# Side-chain replacements in a nanobody against a CENP-V/GFA domain protein

The target, a CENP-V/GFA domain-containing protein from Vibrionales: MTNIIHTGECACGLVQLRCKDEPLRTSICHCFECQKRTGSVFGVQAKFDKEQVILDGDTTNYTRISDDGNEVKYEFCPACGTTMRLLLSTAPEIVVVPVGIFNNTEFHEPKVSIYEQRKHGWVSFECTMEHIQ

The starting nanobody: EVQLQASGGGLVQPGGSLRLSCAASGISLSRVETSWYRQAPGKQREVVATILPLGLTDYQDSVEGRFTISRDMAKNTVYLQMNSLKPEDTAVYFCNAFVIKPNFRLYWGQGTQVTVSS

Modelled complex:
Amino acid sequence: MTNIIHTGECACGLVQLRCKDEPLRTSICHCFECQKRTGSVFGVQAKFDKEQVILDGDTTNYTRISDDGNEVKYEFCPACGTTMRLLLSTAPEIVVVPVGIFNNTEFHEPKVSIYEQRKHGWVSFECTMEHIQ
Amino acid sequence: EVQLQASGGGLVQPGGSLRLSCAASGISLSRVETSWYRQAPGKQREVVATILPLGLTDYQDSVEGRFTISRDMAKNTVYLQMNSLKPEDTAVYFCNAFVIKPNFRLYWGQGTQVTVSS
């Protein structure tokens, strides 16, 4: 039994997020939607059970429709734009959190890297992961 | 249609062993992350072991070394071998499958009761 709390915040500090215990898995996603969302070359996010996650503060939302017609909702700080979590209509029991908000270089390393056919060719990783196209 | 059939629970003495099975149909194990969860009365559910689509495994600290997650691709079945069972392992055990892409869909199997007592 663990009693760890991971605390995250947006860039301006107005929105905070607390995650009880360990994430189910940390992952890297190279899909173009994750590249657009981050303004970078991939997303790194942790999957939690929804009961593990409490968000404090006001967010605004952007909802996109996946290729399969399912909603993916981004909750982000309206003042600074930091994405705090992603919600998946096809998996409402989980919450996806970008790991960068935790300000923690010791946060759980990723175990899987997906959409690697869209990975920038100059990117490589030291950690042991499954690599999925 | 994706279905998960979990089985193998029961009553055992401390120090005993059980093997849980989670048979999948309608999707290949190469396309899902499969996890075993447990939930004791009055507690939040917790993940105990996960096997990723290509076979990489991960364990909760309290069960590592005692529990082994594995799979048989020919039977499209995931197993949880539970050894050196302790009373604190008593719980309802659930398997789930999370589709890695494109739709990130989650499927659950029924729970199976594991009771460790003398």

Residues are numbered sequentially along each chain, without an antibody scheme. At the outset, the binder's CDR1 reached target Arg25 and Lys47, while CDR2 lay along target Met129 to Ile132. CDR3 covered a largely nonpolar surface including target Leu88, Ile94 and Ile114, and hydrogen-bonded to target Thr90.

None of these binders was made or assayed; all structures and binding effects are predictions. Each trial modified the template, meaning the best design up to that point.

## 1. G55I and F104I

Applied to the starting template, G55I and F104I were predicted to be binding-neutral. Binder position 55 kept its bond to target Glu130, which used the backbone. In CDR3, Ile104 still touched target Leu88 but no longer target Ile114, and binder Asn103 lost its backbone bond to target Thr90.

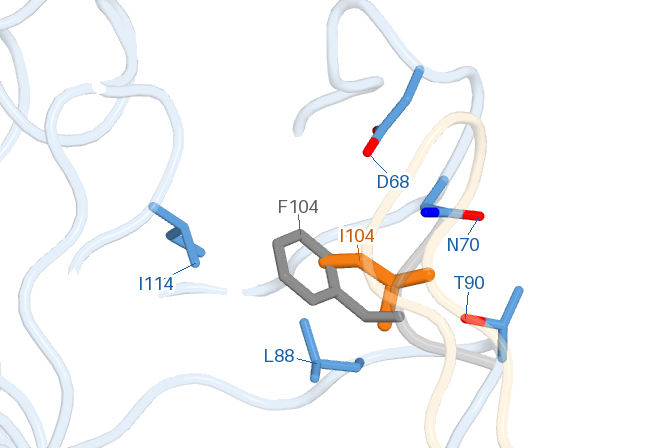
F104I near target Leu88, Thr90 and Ile114, with the old side chain gray, the new one orange and target residues blue. Dashes in these pictures mark polar contacts in a single prediction; the text counts only contacts that most of the models share.

## 2. K101I and P102G

The binder carrying K101I and P102G outperformed the template in predicted binding and took its place. Binder Lys101 had contacted target Tyr115 and Gln133; Ile101 instead nestled against target Ile114, Tyr115 and Ile132, a good match for a hydrocarbon side chain. Binder Pro102 had only grazed the target, whereas Gly102 formed a backbone hydrogen bond to target Tyr115. Binder Phe104 also gained contact with that tyrosine. Either replacement, or both, could explain the gain.

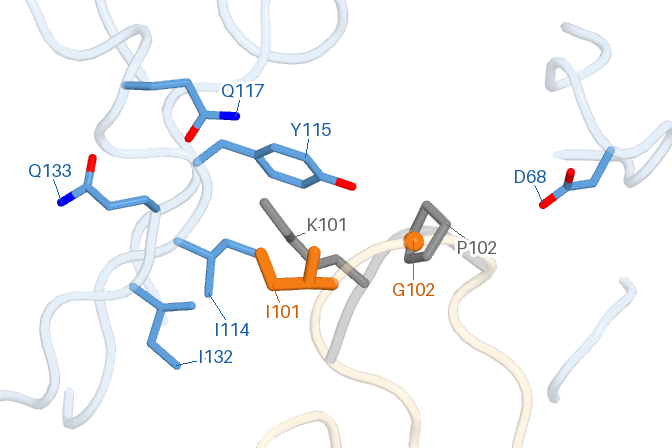
K101I and P102G beside target Ile114, Tyr115, Ile132 and Gln133.

## 3. T34V

The modeled complex suggested that T34V left binding essentially unchanged. Neither threonine nor the similarly shaped valine made steady target contact from this CDR1 position.

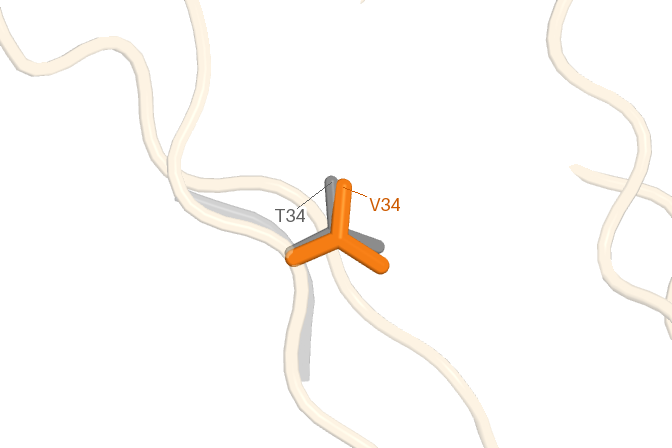
T34V, with no target residue close enough to be drawn.

## 4. F104Y

F104Y was likely a wash for predicted binding. Binder Tyr104 kept the backbone bond to target Thr90 and hydrogen-bonded to target Tyr115, which phenylalanine had simply rested against. A new hydrogen bond may only repay the cost of taking its groups out of water.

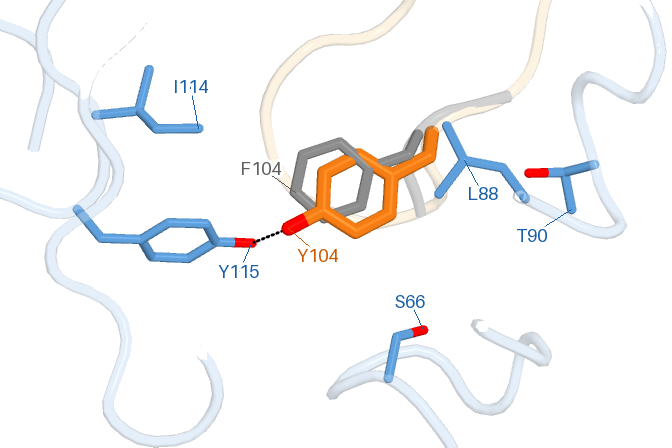
F104Y near target Thr90, Ile114 and Tyr115.

## 5. E33P and L106H

Together, E33P and L106H were predicted to disfavor binding strongly, and the variant could not be placed reliably. Binder Glu33 had formed salt bridges with target Arg25 and Lys47, which proline cannot do. Binder Leu106 had lain against target Ala91 and Glu93, a fit that the more polar histidine might disturb. Their effects could not be separated.

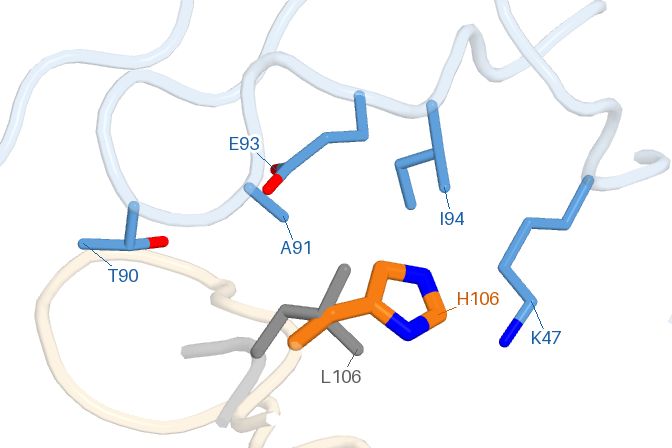
L106H, overlaid on the template's pose, near target Thr90, Ala91 and Glu93.

## 6. L56R and D58Q

The binder with L56R and D58Q fell far below the template in predicted binding, with no dependable bound model. In CDR2, Leu56 had covered target Met129 and Glu130, and Asp58 had paired with target Lys111. Removing that acid while adding a positive charge nearby plausibly made the loop a poor partner for the lysine.

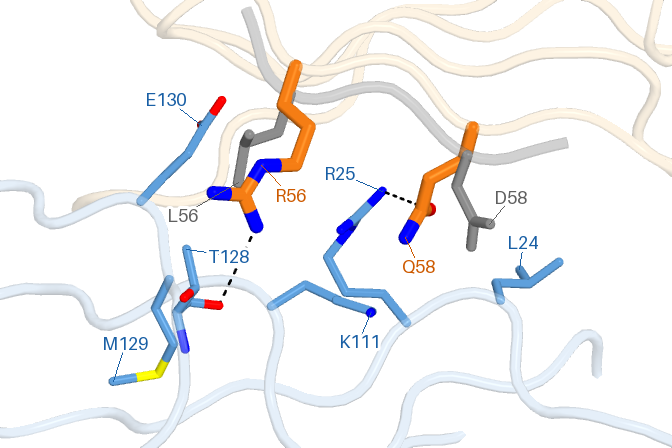
L56R and D58Q near target Lys111, Met129 and Glu130.

## 7. F104I

Modeling suggested that F104I, now alone and in the updated template, loosened binding. Binder Ile104 kept its backbone bond to target Thr90 but lost the contact with target Tyr115, which phenylalanine had lacked in trial 1. Binder Asn103 again lost its bond to target Thr90. Isoleucine, which branches close to the backbone, may have suited the remodeled loop less well.

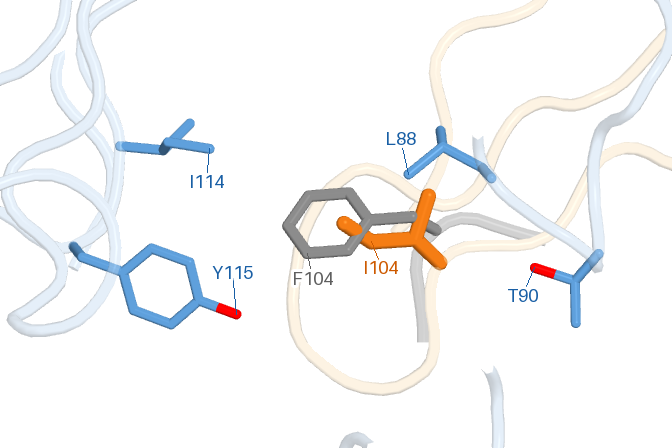
F104I among target Leu88, Thr90, Ile114 and Tyr115.

## 8. L52G

L52G was computed to be roughly an even trade. Binder Leu52 had touched target Arg25, Lys111 and Glu130, whereas glycine hardly reached the surface. New contacts elsewhere, including a salt bridge from binder Arg45 to target Asp49, may have compensated.

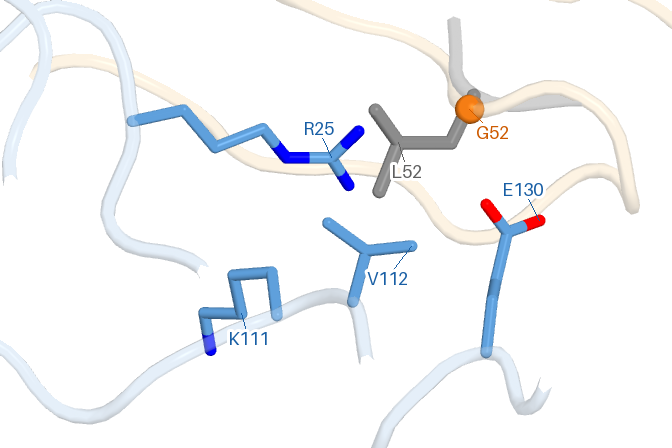
L52G facing target Arg25, Lys111 and Glu130.

## 9. L52N

L52N was predicted to disfavor binding sharply, leaving the binder's placement uncertain. Because glycine had been tolerated, losing leucine's contacts seemed an insufficient explanation. Asparagine may have brought a polar amide into a sheltered spot without suitable hydrogen-bond partners.

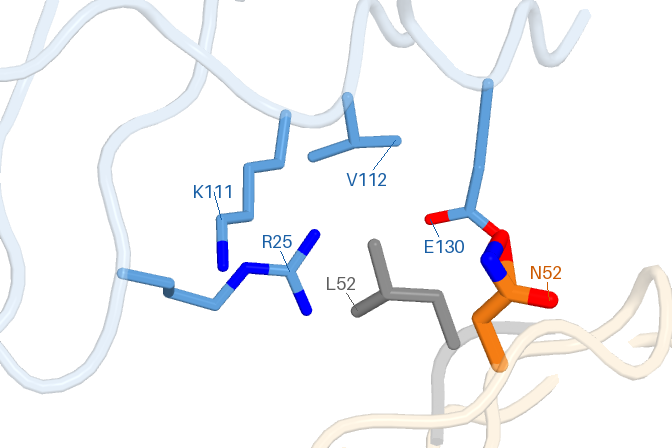
L52N near target Arg25, Lys111 and Glu130.

## 10. G55R and L56F

With G55R and L56F, the binder roughly matched the template in predicted binding. Both positions kept their backbone bonds to target Glu130. The larger Phe56 also reached target Lys111 and Thr128, but broader contact brought the pair no net benefit.

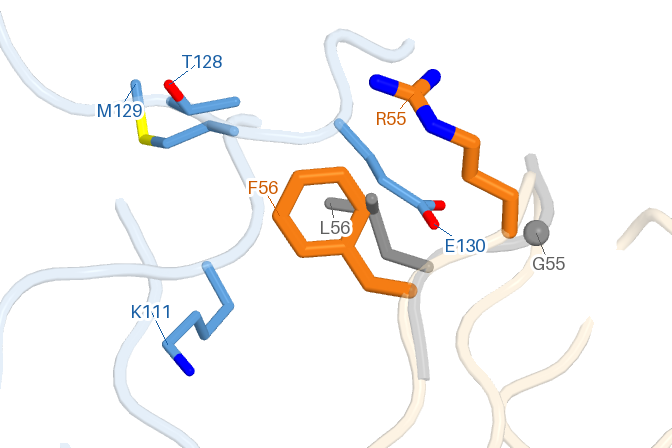
G55R and L56F beside target Lys111, Thr128, Met129 and Glu130.

## 11. L54F and G55A

The model indicated little change in binding from L54F and G55A. Binder Phe54 leaned on target Glu130 as leucine had, and both backbone bonds to that residue survived. Reliance on the backbone probably explained why position 55 accepted such different side chains.

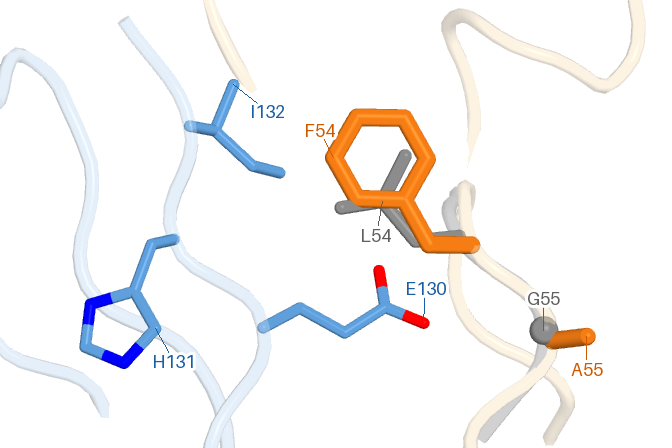
L54F and G55A alongside target Glu130, His131 and Ile132.

## 12. I101L and F104M

I101L with F104M was likely a draw in predicted binding. Binder Leu101 preserved isoleucine's contacts with target Ile114, Tyr115 and Ile132. Binder Met104 retained the backbone bond to target Thr90 but left target Tyr115, suggesting that losing this contact did not by itself explain trial 7.

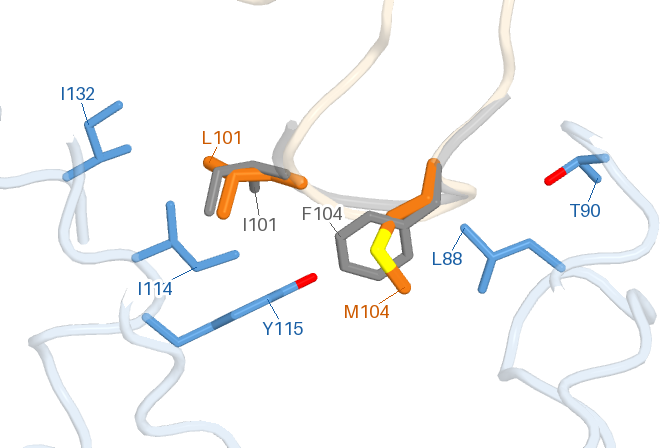
I101L and F104M near target Thr90, Ile114, Tyr115 and Ile132.

## 13. F98N

Applied to the template, F98N heavily disfavored predicted binding. Binder Phe98, in CDR3, had pressed against target Lys47, Leu88, Ala91 and Ile94. The small, polar asparagine left this mostly hydrophobic patch and only brushed target Arg25. Binder Glu33 also lost its salt bridge to target Lys47.

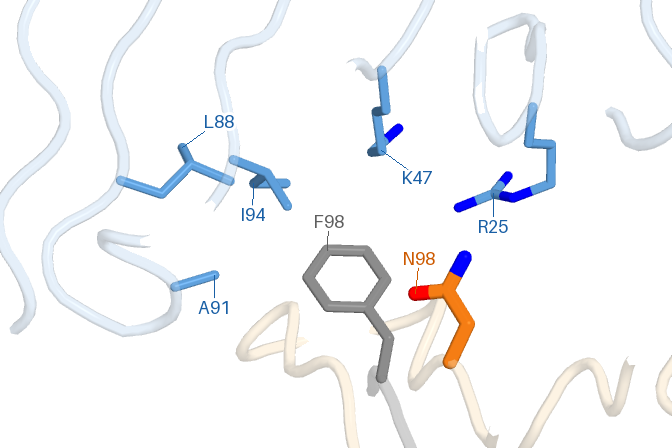
F98N near target Arg25, Lys47, Leu88, Ala91 and Ile94.

## 14. E33D and I100Y

The variant carrying E33D and I100Y greatly underperformed the template in modeled binding. Binder Asp33 kept both salt bridges. Binder Ile100 had touched target Val112 and Ile114; Tyr100 left the valine, reached target Ile132 and hydrogen-bonded to target Arg25. Meanwhile, binder Phe98 lost contact with target Leu88 and Ala91. Either the bulkier ring or the shorter acid might have shifted the binder.

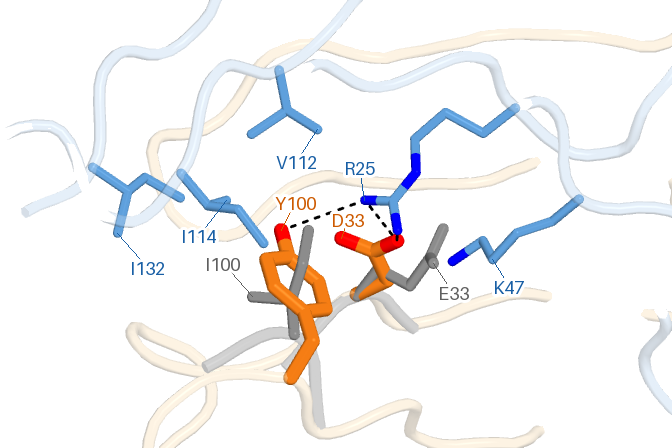
E33D and I100Y among target Arg25, Lys47, Val112, Ile114 and Ile132.

## 15. F98I

The computed complex suggested that F98I weakened binding, though less severely than F98N. Binder Ile98 touched only target Arg25, and the salt bridge from binder Glu33 to target Lys47 was again lost. Hydrophobicity alone seemed insufficient: the patch probably needed the reach and flat face of the ring.

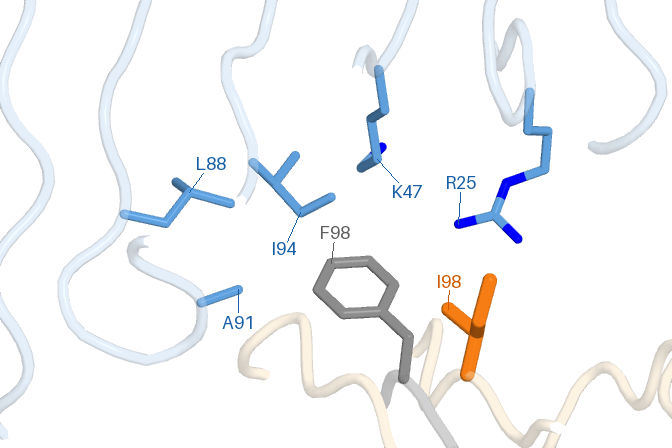
F98I near target Arg25, Lys47, Leu88 and Ile94.

## 16. V99E

V99E was predicted to be an improvement and was carried into the template. Neither valine nor glutamate at this CDR3 position held a steady target contact, and the only change elsewhere was that binder Leu52 left target Arg25. The contacts did not explain the gain.

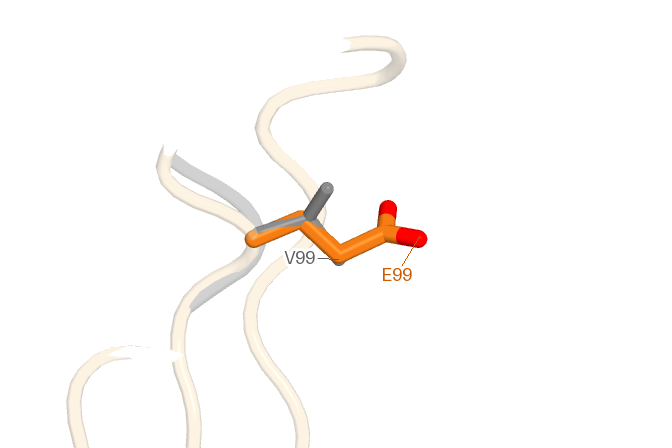
V99E, with no target residue within drawing range.

## 17. I101P and N103D

I101P and N103D were together computed to be binding-neutral. Binder Pro101 kept the contacts with target Ile114, Tyr115 and Ile132. Binder Asp103 gained a hydrogen bond to target Asn70 but sat near the like charge of target Asp68, effects that may have canceled.

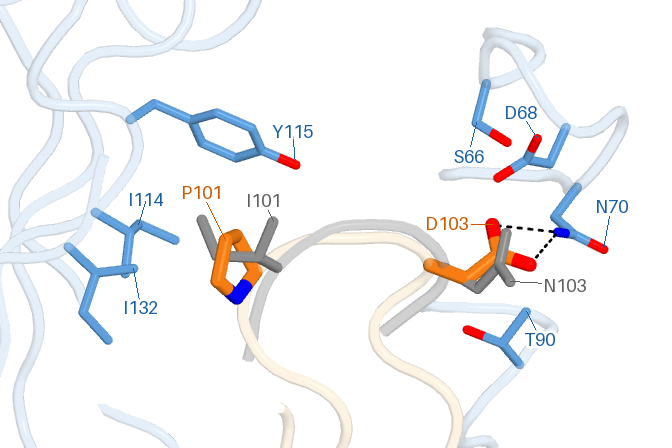
I101P and N103D near target Asp68, Asn70, Ile114, Tyr115 and Ile132.

## 18. I100D and N103L

The binder bearing I100D and N103L trailed the template badly in predicted binding, and no trustworthy complex emerged. Binder Ile100 had rested against target Arg25 and Val112, so aspartate put a charge beside a nonpolar side chain. Leucine removed the polar group of binder Asn103 next to target Asp68. Either mismatch could have been responsible.

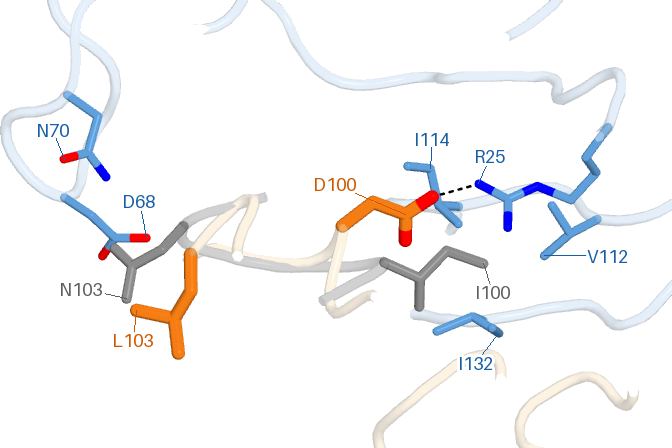
I100D and N103L near target Arg25, Asp68, Asn70 and Val112.

## The final design

The best design came from trial 16 and carried V99E, K101I and P102G: EVQLQASGGGLVQPGGSLRLSCAASGISLSRVETSWYRQAPGKQREVVATILPLGLTDYQDSVEGRFTISRDMAKNTVYLQMNSLKPEDTAVYFCNAFEIIGNFRLYWGQGTQVTVSS

Its predicted binding was far better than that of the start, and its interface was modeled with moderate confidence.

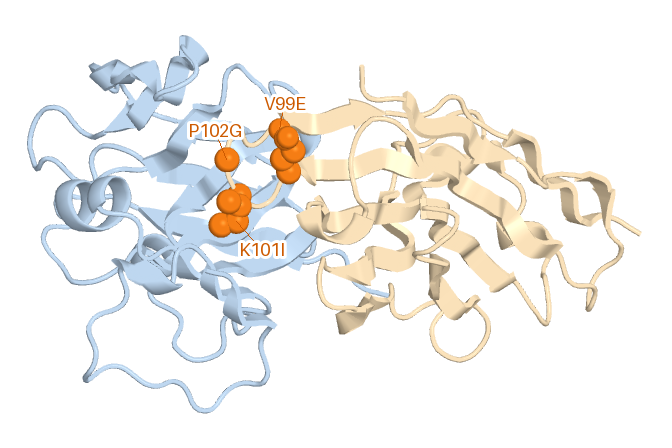
The final complex, with the target pale blue, the binder pale orange and the side chains that differ from the start as orange spheres.

## What this target wants from a binder

The predictions favored nonpolar CDR3 side chains over the target's hydrophobic surface. Binder Phe98, against target Leu88 and Ile94, was the clearest requirement. At binder position 101, isoleucine, leucine and proline all fitted target Ile114, Tyr115 and Ile132, each alongside Gly102. Position 104 accepted phenylalanine, tyrosine or, with Leu101, methionine. Glu99 was favored for reasons that remained unclear.

Around this core, the best models retained binder Glu33 against target Arg25 and Lys47, Asp58 against target Lys111, Ile100 against target Val112, and Leu106 against target Ala91. These were only replaced in pairs, so their individual importance remained uncertain. Backbone bonds from CDR2 to target Glu130 and from CDR3 to target Thr90 completed the interface, with considerable side-chain freedom at binder positions 54 and 55.

The predictions argued against asparagine at binder position 52, asparagine or isoleucine at 98, and isoleucine at 104 in the remodeled loop. They also disfavored the pairs that removed the acid at 33 or 58, or put tyrosine or aspartate at 100.